# Designing a nanobody against an Agaricales ABM domain-containing protein

Our target is an ABM domain-containing protein from Agaricales: MGGFEDVPAQTKSGRVITVATLKINPGKEAYFEELITTTKNHALSDKEPGTFTYRTTRVLDKNGKPTGEYIIFEEYAGKAGFQEHAAQPPLQAIMAEKDVIASINLEFADEF

We start from this nanobody, numbered sequentially along the chain: QVQLVESGGGLVQAEGSLRLSCLVSGDVPFSINIGWYRQAPGKQREFVARILLFDFINYADSVRGRFTISKDNSKKTLYLQMGSLQPEDTAVYYCRLAGRNDYWGQGTQVTVSS

Every structure and every effect on binding here is computed, a judgment from a structure prediction model's view of the interface rather than a measurement.

## A98P/G99N

We begin in CDR3 with A98P/G99N, which scores above the starting nanobody. P98, like the alanine before it, only grazes the target. N99 hydrogen-bonds to target N105, which the glycine hardly reaches, while binder R100 loses its backbone hydrogen bond to that residue. The new amide plausibly helps, though we cannot separate it from the proline. This mutant becomes our working design.

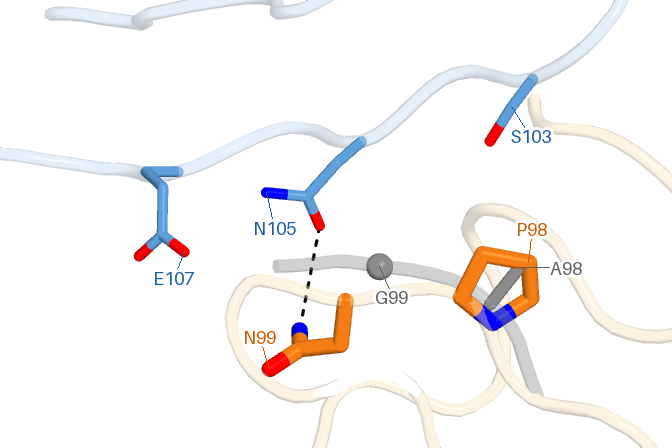
A98P/G99N beside target S103, N105 and E107, with old side chains gray, new ones orange and target residues blue. Each close-up shows one of several predicted models, with close polar atoms joined by dashes; a bond that most other predictions lack is treated as absent in the text.

## P29A/S31P

In CDR1, P29A/S31P is predicted to be very harmful. In the working design, P29 rests against target D6, and S31 hydrogen-bonds to target E5 and D6. Proline has neither a hydroxyl nor a backbone NH, which may be why the model cannot place this mutant reliably.

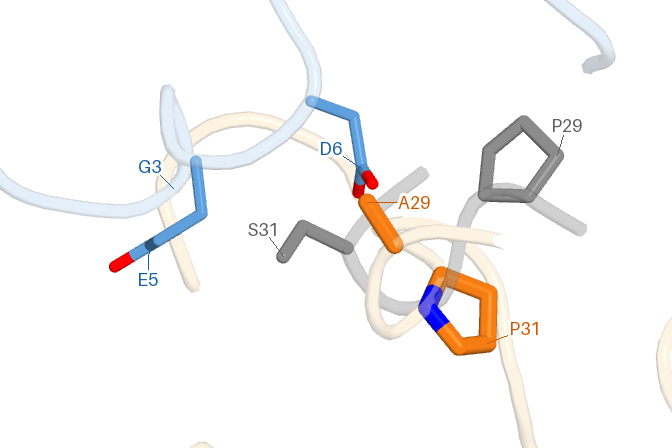
P29A/S31P laid onto the earlier design's pose, near target G3, E5 and D6.

## R50Y/F54M

Moving to CDR2, R50Y/F54M is far less likely to bind, by the model, and has no dependable pose. Binder R50 hydrogen-bonds to the target backbone at I101 and A102, while F54 sits among hydrophobic target residues including F4, F82 and L91. Losing either the arginine's reach or the aromatic ring could be responsible.

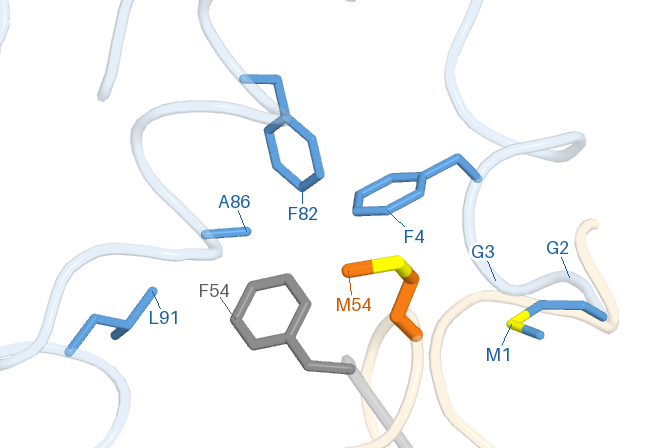
F54M among target F4, F82, A86 and L91.

## N58K/P98Q

N58K/P98Q, spanning CDR2 and CDR3, scores far below the working design. N58 only brushes target E97 and K98, as P98 does target S103 and I104, so these contacts explain little. A lysine might be repelled by target K98, but we have no trustworthy pose to check.

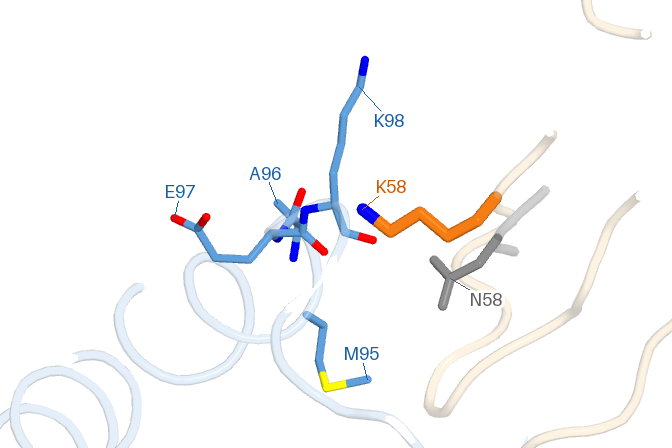
N58K beside target M95, A96, E97 and K98.

## I32L

The CDR1 substitution I32L is expected to reduce affinity. Isoleucine lies against target N105 and L106, whereas leucine keeps only L106. Binder R100 picks up contact with N105, but binder F30 and S31 lose hydrogen bonds to target D6 and E5, respectively. Moving the side chain's branch seems to disturb the loop in this setting.

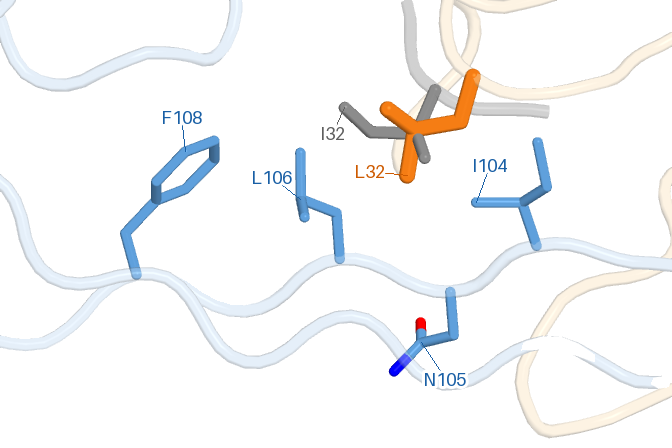
I32L against target I104, N105, L106 and F108.

## D55S/R100F

With D55S/R100F, predicted binding is much weaker. D55, in CDR2, touches target G2, and R100, in CDR3, forms a salt bridge with target E107. Phenylalanine cannot pair with that charge, a reasonable suspect, although the serine comes with it and the mutant's placement is uncertain.

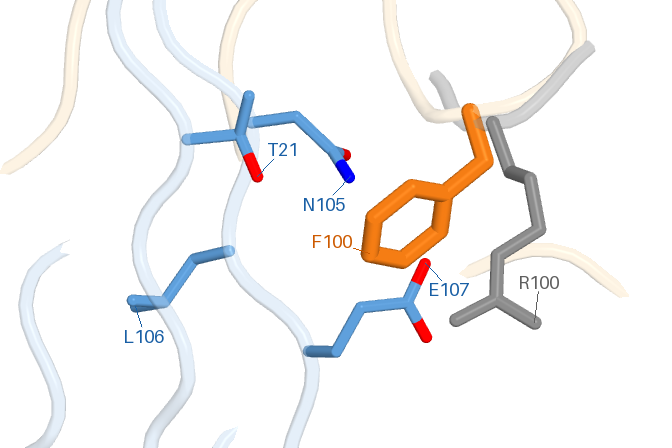
R100F laid onto the earlier design's pose, near target T21, N105 and E107.

## F54Y

F54Y, in CDR2, scores below the working design. Tyrosine meets the same target residues as phenylalanine: M1, F4, F82, A86, L91 and M95. Elsewhere, binder I32 loses touch with target N105. Perhaps the hydroxyl is awkward in these greasy surroundings, but the contacts give no clear answer.

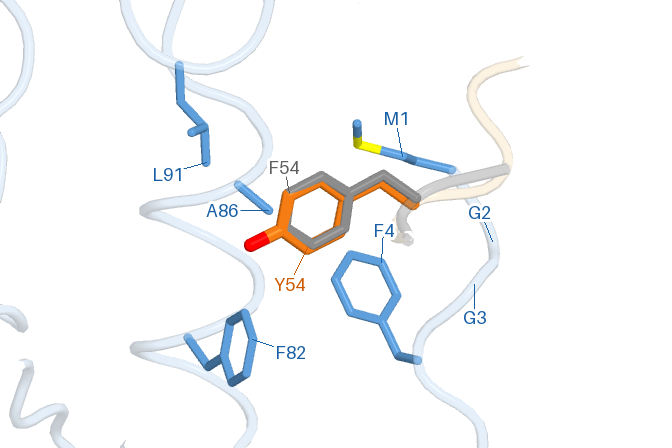
F54Y among target M1, F4, F82, A86 and L91.

## F54M/R100Y

F54M/R100Y is expected to reduce affinity sharply. It removes both the CDR2 ring that lies against target F4 and F82 and the CDR3 charge that pairs with target E107. No convincing complex emerges, and either loss could be the cause. Our working design still carries only A98P/G99N.

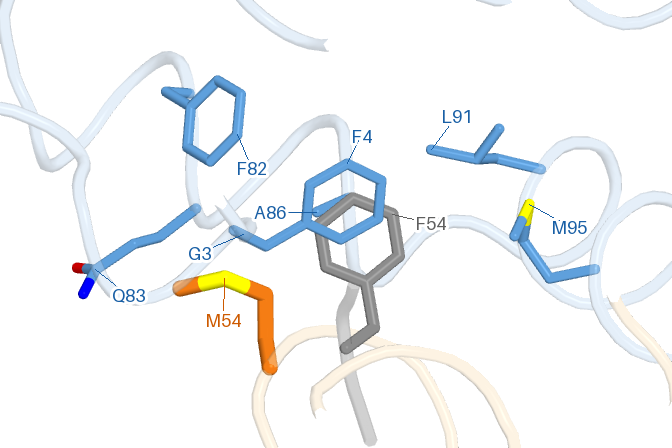
F54M near target F4, F82, Q83 and M95.

## D55T

D55T, in CDR2, is predicted to be helpful. Aspartate touches target G2, while threonine, uncharged and bearing a methyl group, leans on target F4. Its neighbor F54 shifts away from target A86, L91 and M95 toward V7, L106 and F108, and binder N58 gains a hydrogen bond to the backbone of target M95. These changes apparently outweigh the hydrogen bonds CDR1 loses to target E5 and D6. We keep T55.

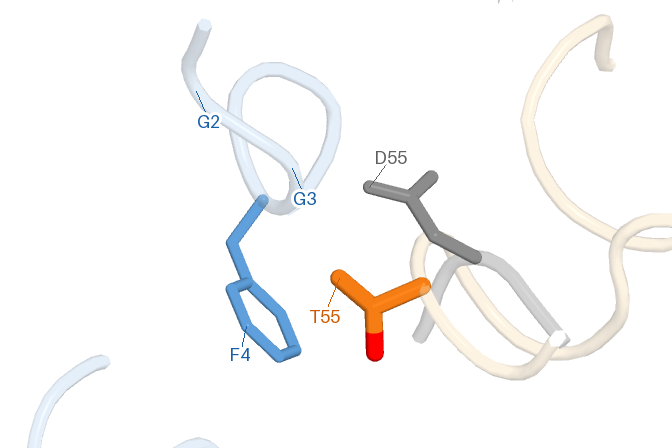
D55T beside target G2, G3 and F4.

## F56Y/N58F

Staying in CDR2, F56Y/N58F scores far below the new working design. F56 contacts target A86, Q92 and M95, while N58 bonds to the M95 backbone and lies against target K98. A phenylalanine side chain cannot make that bond, which may contribute to the model finding no reliable arrangement.

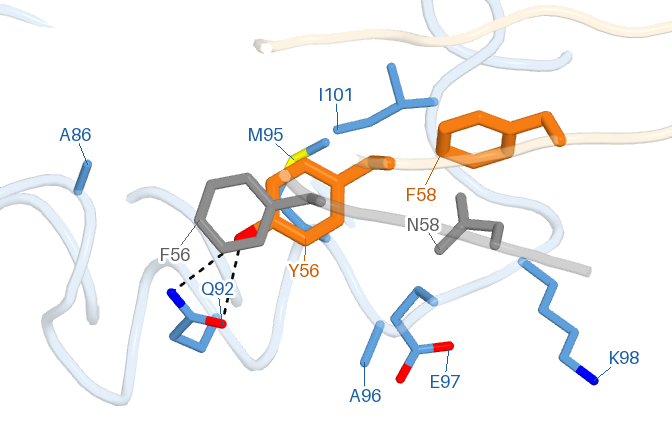
F56Y/N58F near target A86, Q92, M95 and K98.

## I32L/F54Y

I32L/F54Y is more likely to bind than the working design, by the model. L32 keeps target L106 and trades I104 for N105. Y54 keeps most of the phenylalanine's partners, exchanging target F108 for D6. Binder N33 gains a hydrogen bond to the backbone of target I104, and binder L52 now reaches target I101 and I104.

Remember that each substitution scores lower alone, in the design with D55. With T55, the ring occupies a different spot, whose polar edge may suit a hydroxyl, though the two substitutions might also depend on each other. Both go forward.

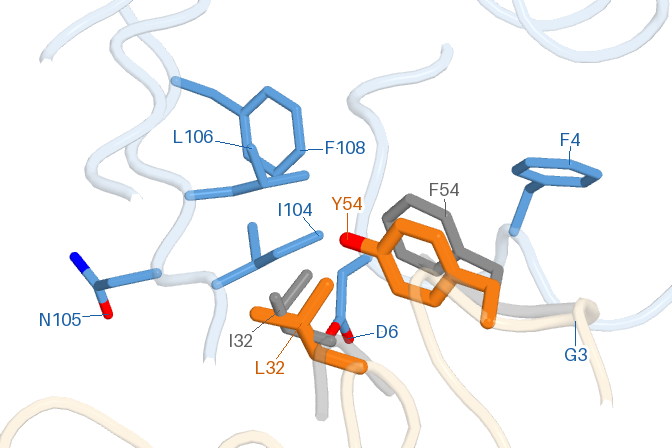
I32L/F54Y with target F4, D6, N105 and L106.

## Y54H/N58R

The CDR2 pair Y54H/N58R makes predicted binding much weaker, leaving no credible pose. Histidine is smaller and more polar than tyrosine, so it may fit poorly against target F4, V7 and F82. Arginine replaces the amide bonded to target M95 and could bring positive charge close to target K98.

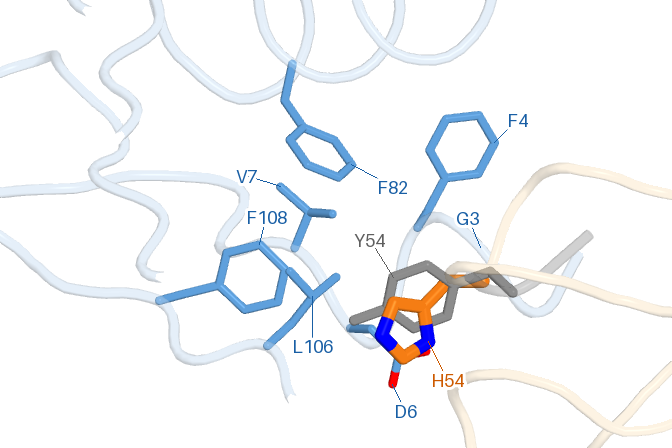
Y54H among target F4, D6, V7, F82 and L106.

## L52I/F56N

L52I/F56N, also in CDR2, is expected to enhance affinity. I52 retains the leucine's partners, target M95, I101 and I104, while the smaller N56 keeps M95 and lets go of target Q92. Binder L32 gains target I104 and binder L53 gains target L91, although binder N33 loses its hydrogen bond. The benefit may come from neighbors settling closer. Both substitutions join the working design.

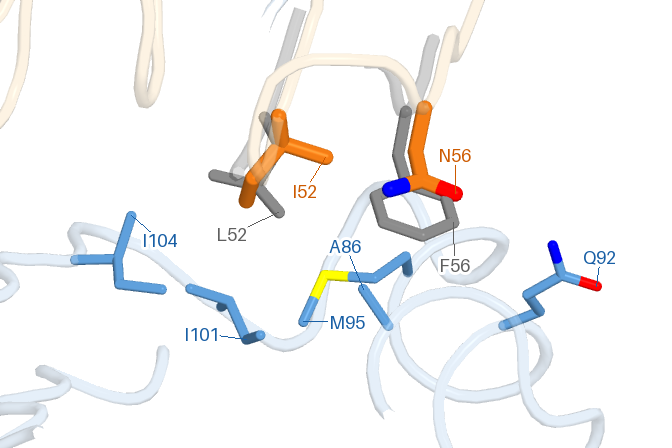
L52I/F56N beside target Q92, M95, I101 and I104.

## S31K/N99Y

S31K/N99Y, in CDR1 and CDR3, is predicted to be strongly harmful. K31 makes a salt bridge with target D6, which the serine by now only skims. Y99 still touches target N105 but lacks the asparagine's hydrogen bonds to N105 and the I104 backbone. Binder N33 regains its bond, while binder L32, Y54 and R100 lose some packing. So a new salt bridge is no guarantee of a better prediction.

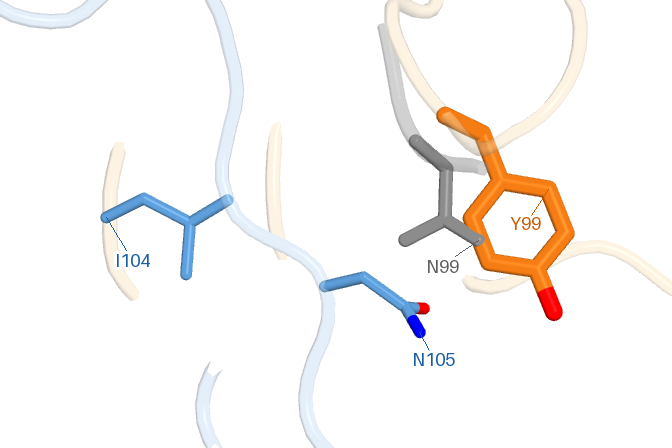
N99Y beside target I104 and N105.

## I52L/Y54L

I52L/Y54L, in CDR2, is much less likely to bind, by the model, which cannot settle on a pose. We have already seen leucine at 52 reach the same target residues as isoleucine. Suspicion therefore falls on removing the ring that meets target F4 and F82, though this pair does not isolate it.

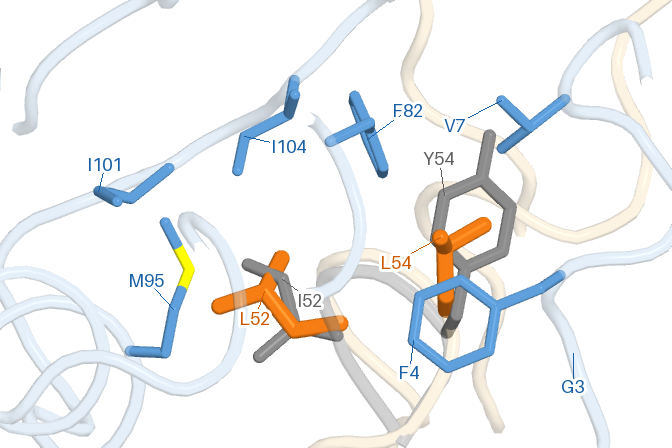
I52L/Y54L with target F4, F82, M95 and I104.

## L32F/N99G

L32F/N99G, in CDR1 and CDR3, scores far below the working design. The bulkier F32 keeps target I104 and L106 but loses N105, and glycine gives up the asparagine's hydrogen bonds to that strand. Binder R50 also loses its bond to the backbone of target E97. Crowding at 32, the missing amide at 99, or both may be at work.

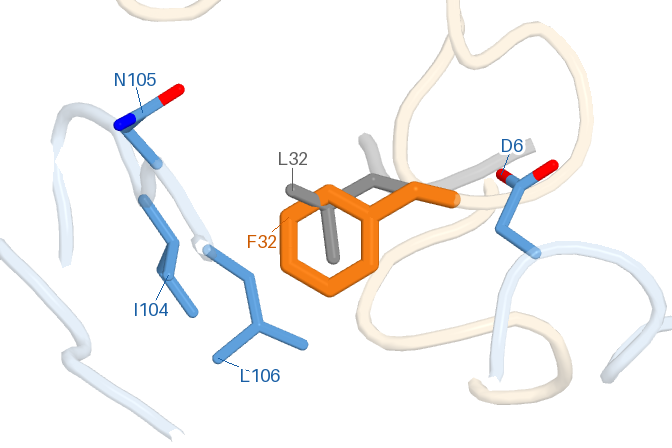
L32F near target D6, I104, N105 and L106.

## L53I

L53I, in CDR2, is expected to reduce affinity greatly. Leucine nestles against L91 and M95 on a target helix, and with isoleucine the model has no confidence in the complex. Both side chains are hydrophobic and equal in size, so branching next to the backbone probably spoils the fit.

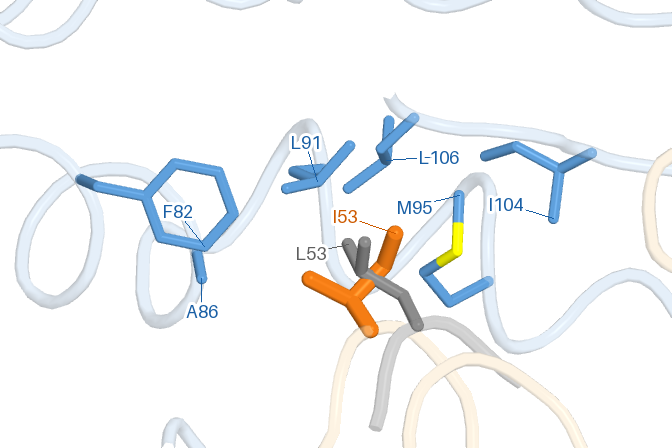
L53I among target F82, L91, M95 and I104.

## Y54F/T55S

For Y54F/T55S, in CDR2, predicted binding is far weaker. Serine leaves target F4 and hydrogen-bonds to the backbone of target G2. The ring at 54 moves from target V7 and L106 back toward A86 and L91, and binder L53 swaps L91 for L106. This resembles the arrangement before D55T, suggesting that threonine's methyl helps position the loop, although the lost tyrosine hydroxyl may matter too.

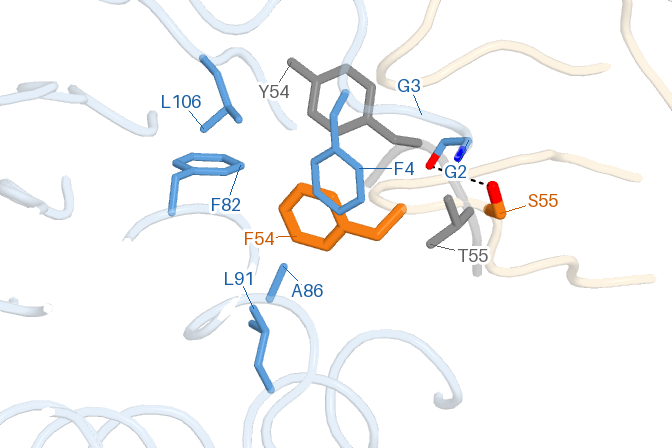
Y54F/T55S near target G2, F4, F82, A86 and L91.

## What the predictions favor

Our best design carries I32L/L52I/F54Y/D55T/F56N/A98P/G99N. It scores far above the start, and its interface is modelled with confidence.

Here is its sequence: QVQLVESGGGLVQAEGSLRLSCLVSGDVPFSLNIGWYRQAPGKQREFVARIILYTNINYADSVRGRFTISKDNSKKTLYLQMGSLQPEDTAVYYCRLPNRNDYWGQGTQVTVSS

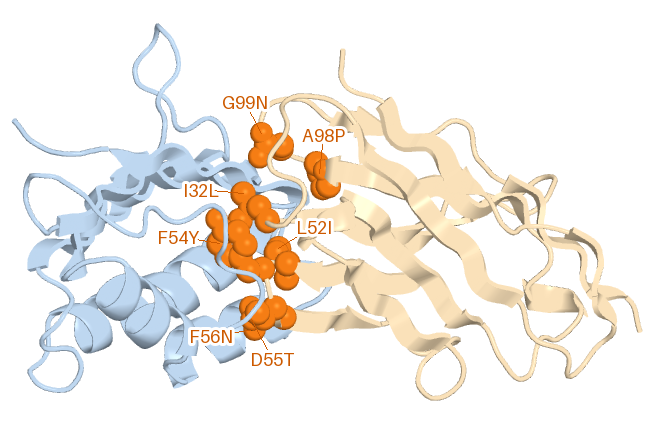
The final complex, with the target pale blue, the binder pale orange and side chains that differ from the start as orange spheres.

So what does this target want? The predictions favor a closely fitted hydrophobic center built from CDR2. I52 meets target M95, I101 and I104, L53 meets target L91 and M95, and a large aromatic at 54 meets target F4, V7, F82 and L106. Threonine at 55 adds contact with F4, while position 56 can do without a ring. From CDR1, an aliphatic residue at 32 covers the target strand from I104 to L106.

Around that center, the model favors polar partners: N99 for target N105 and the I104 backbone, R50 for the target backbone at E97 and I101, N58 for the backbone of target M95, and R100 for the charge of target E107. The evidence for these comes from paired substitutions, so their individual importance is inferred.

The predictions argue against isoleucine at 53, and against mutants that shrink or remove the ring at 54 or replace those polar partners. Positive charge at 58, near target K98, is also suspect. And they depend on context: substitutions that score poorly alone can score well together once a neighbor has changed.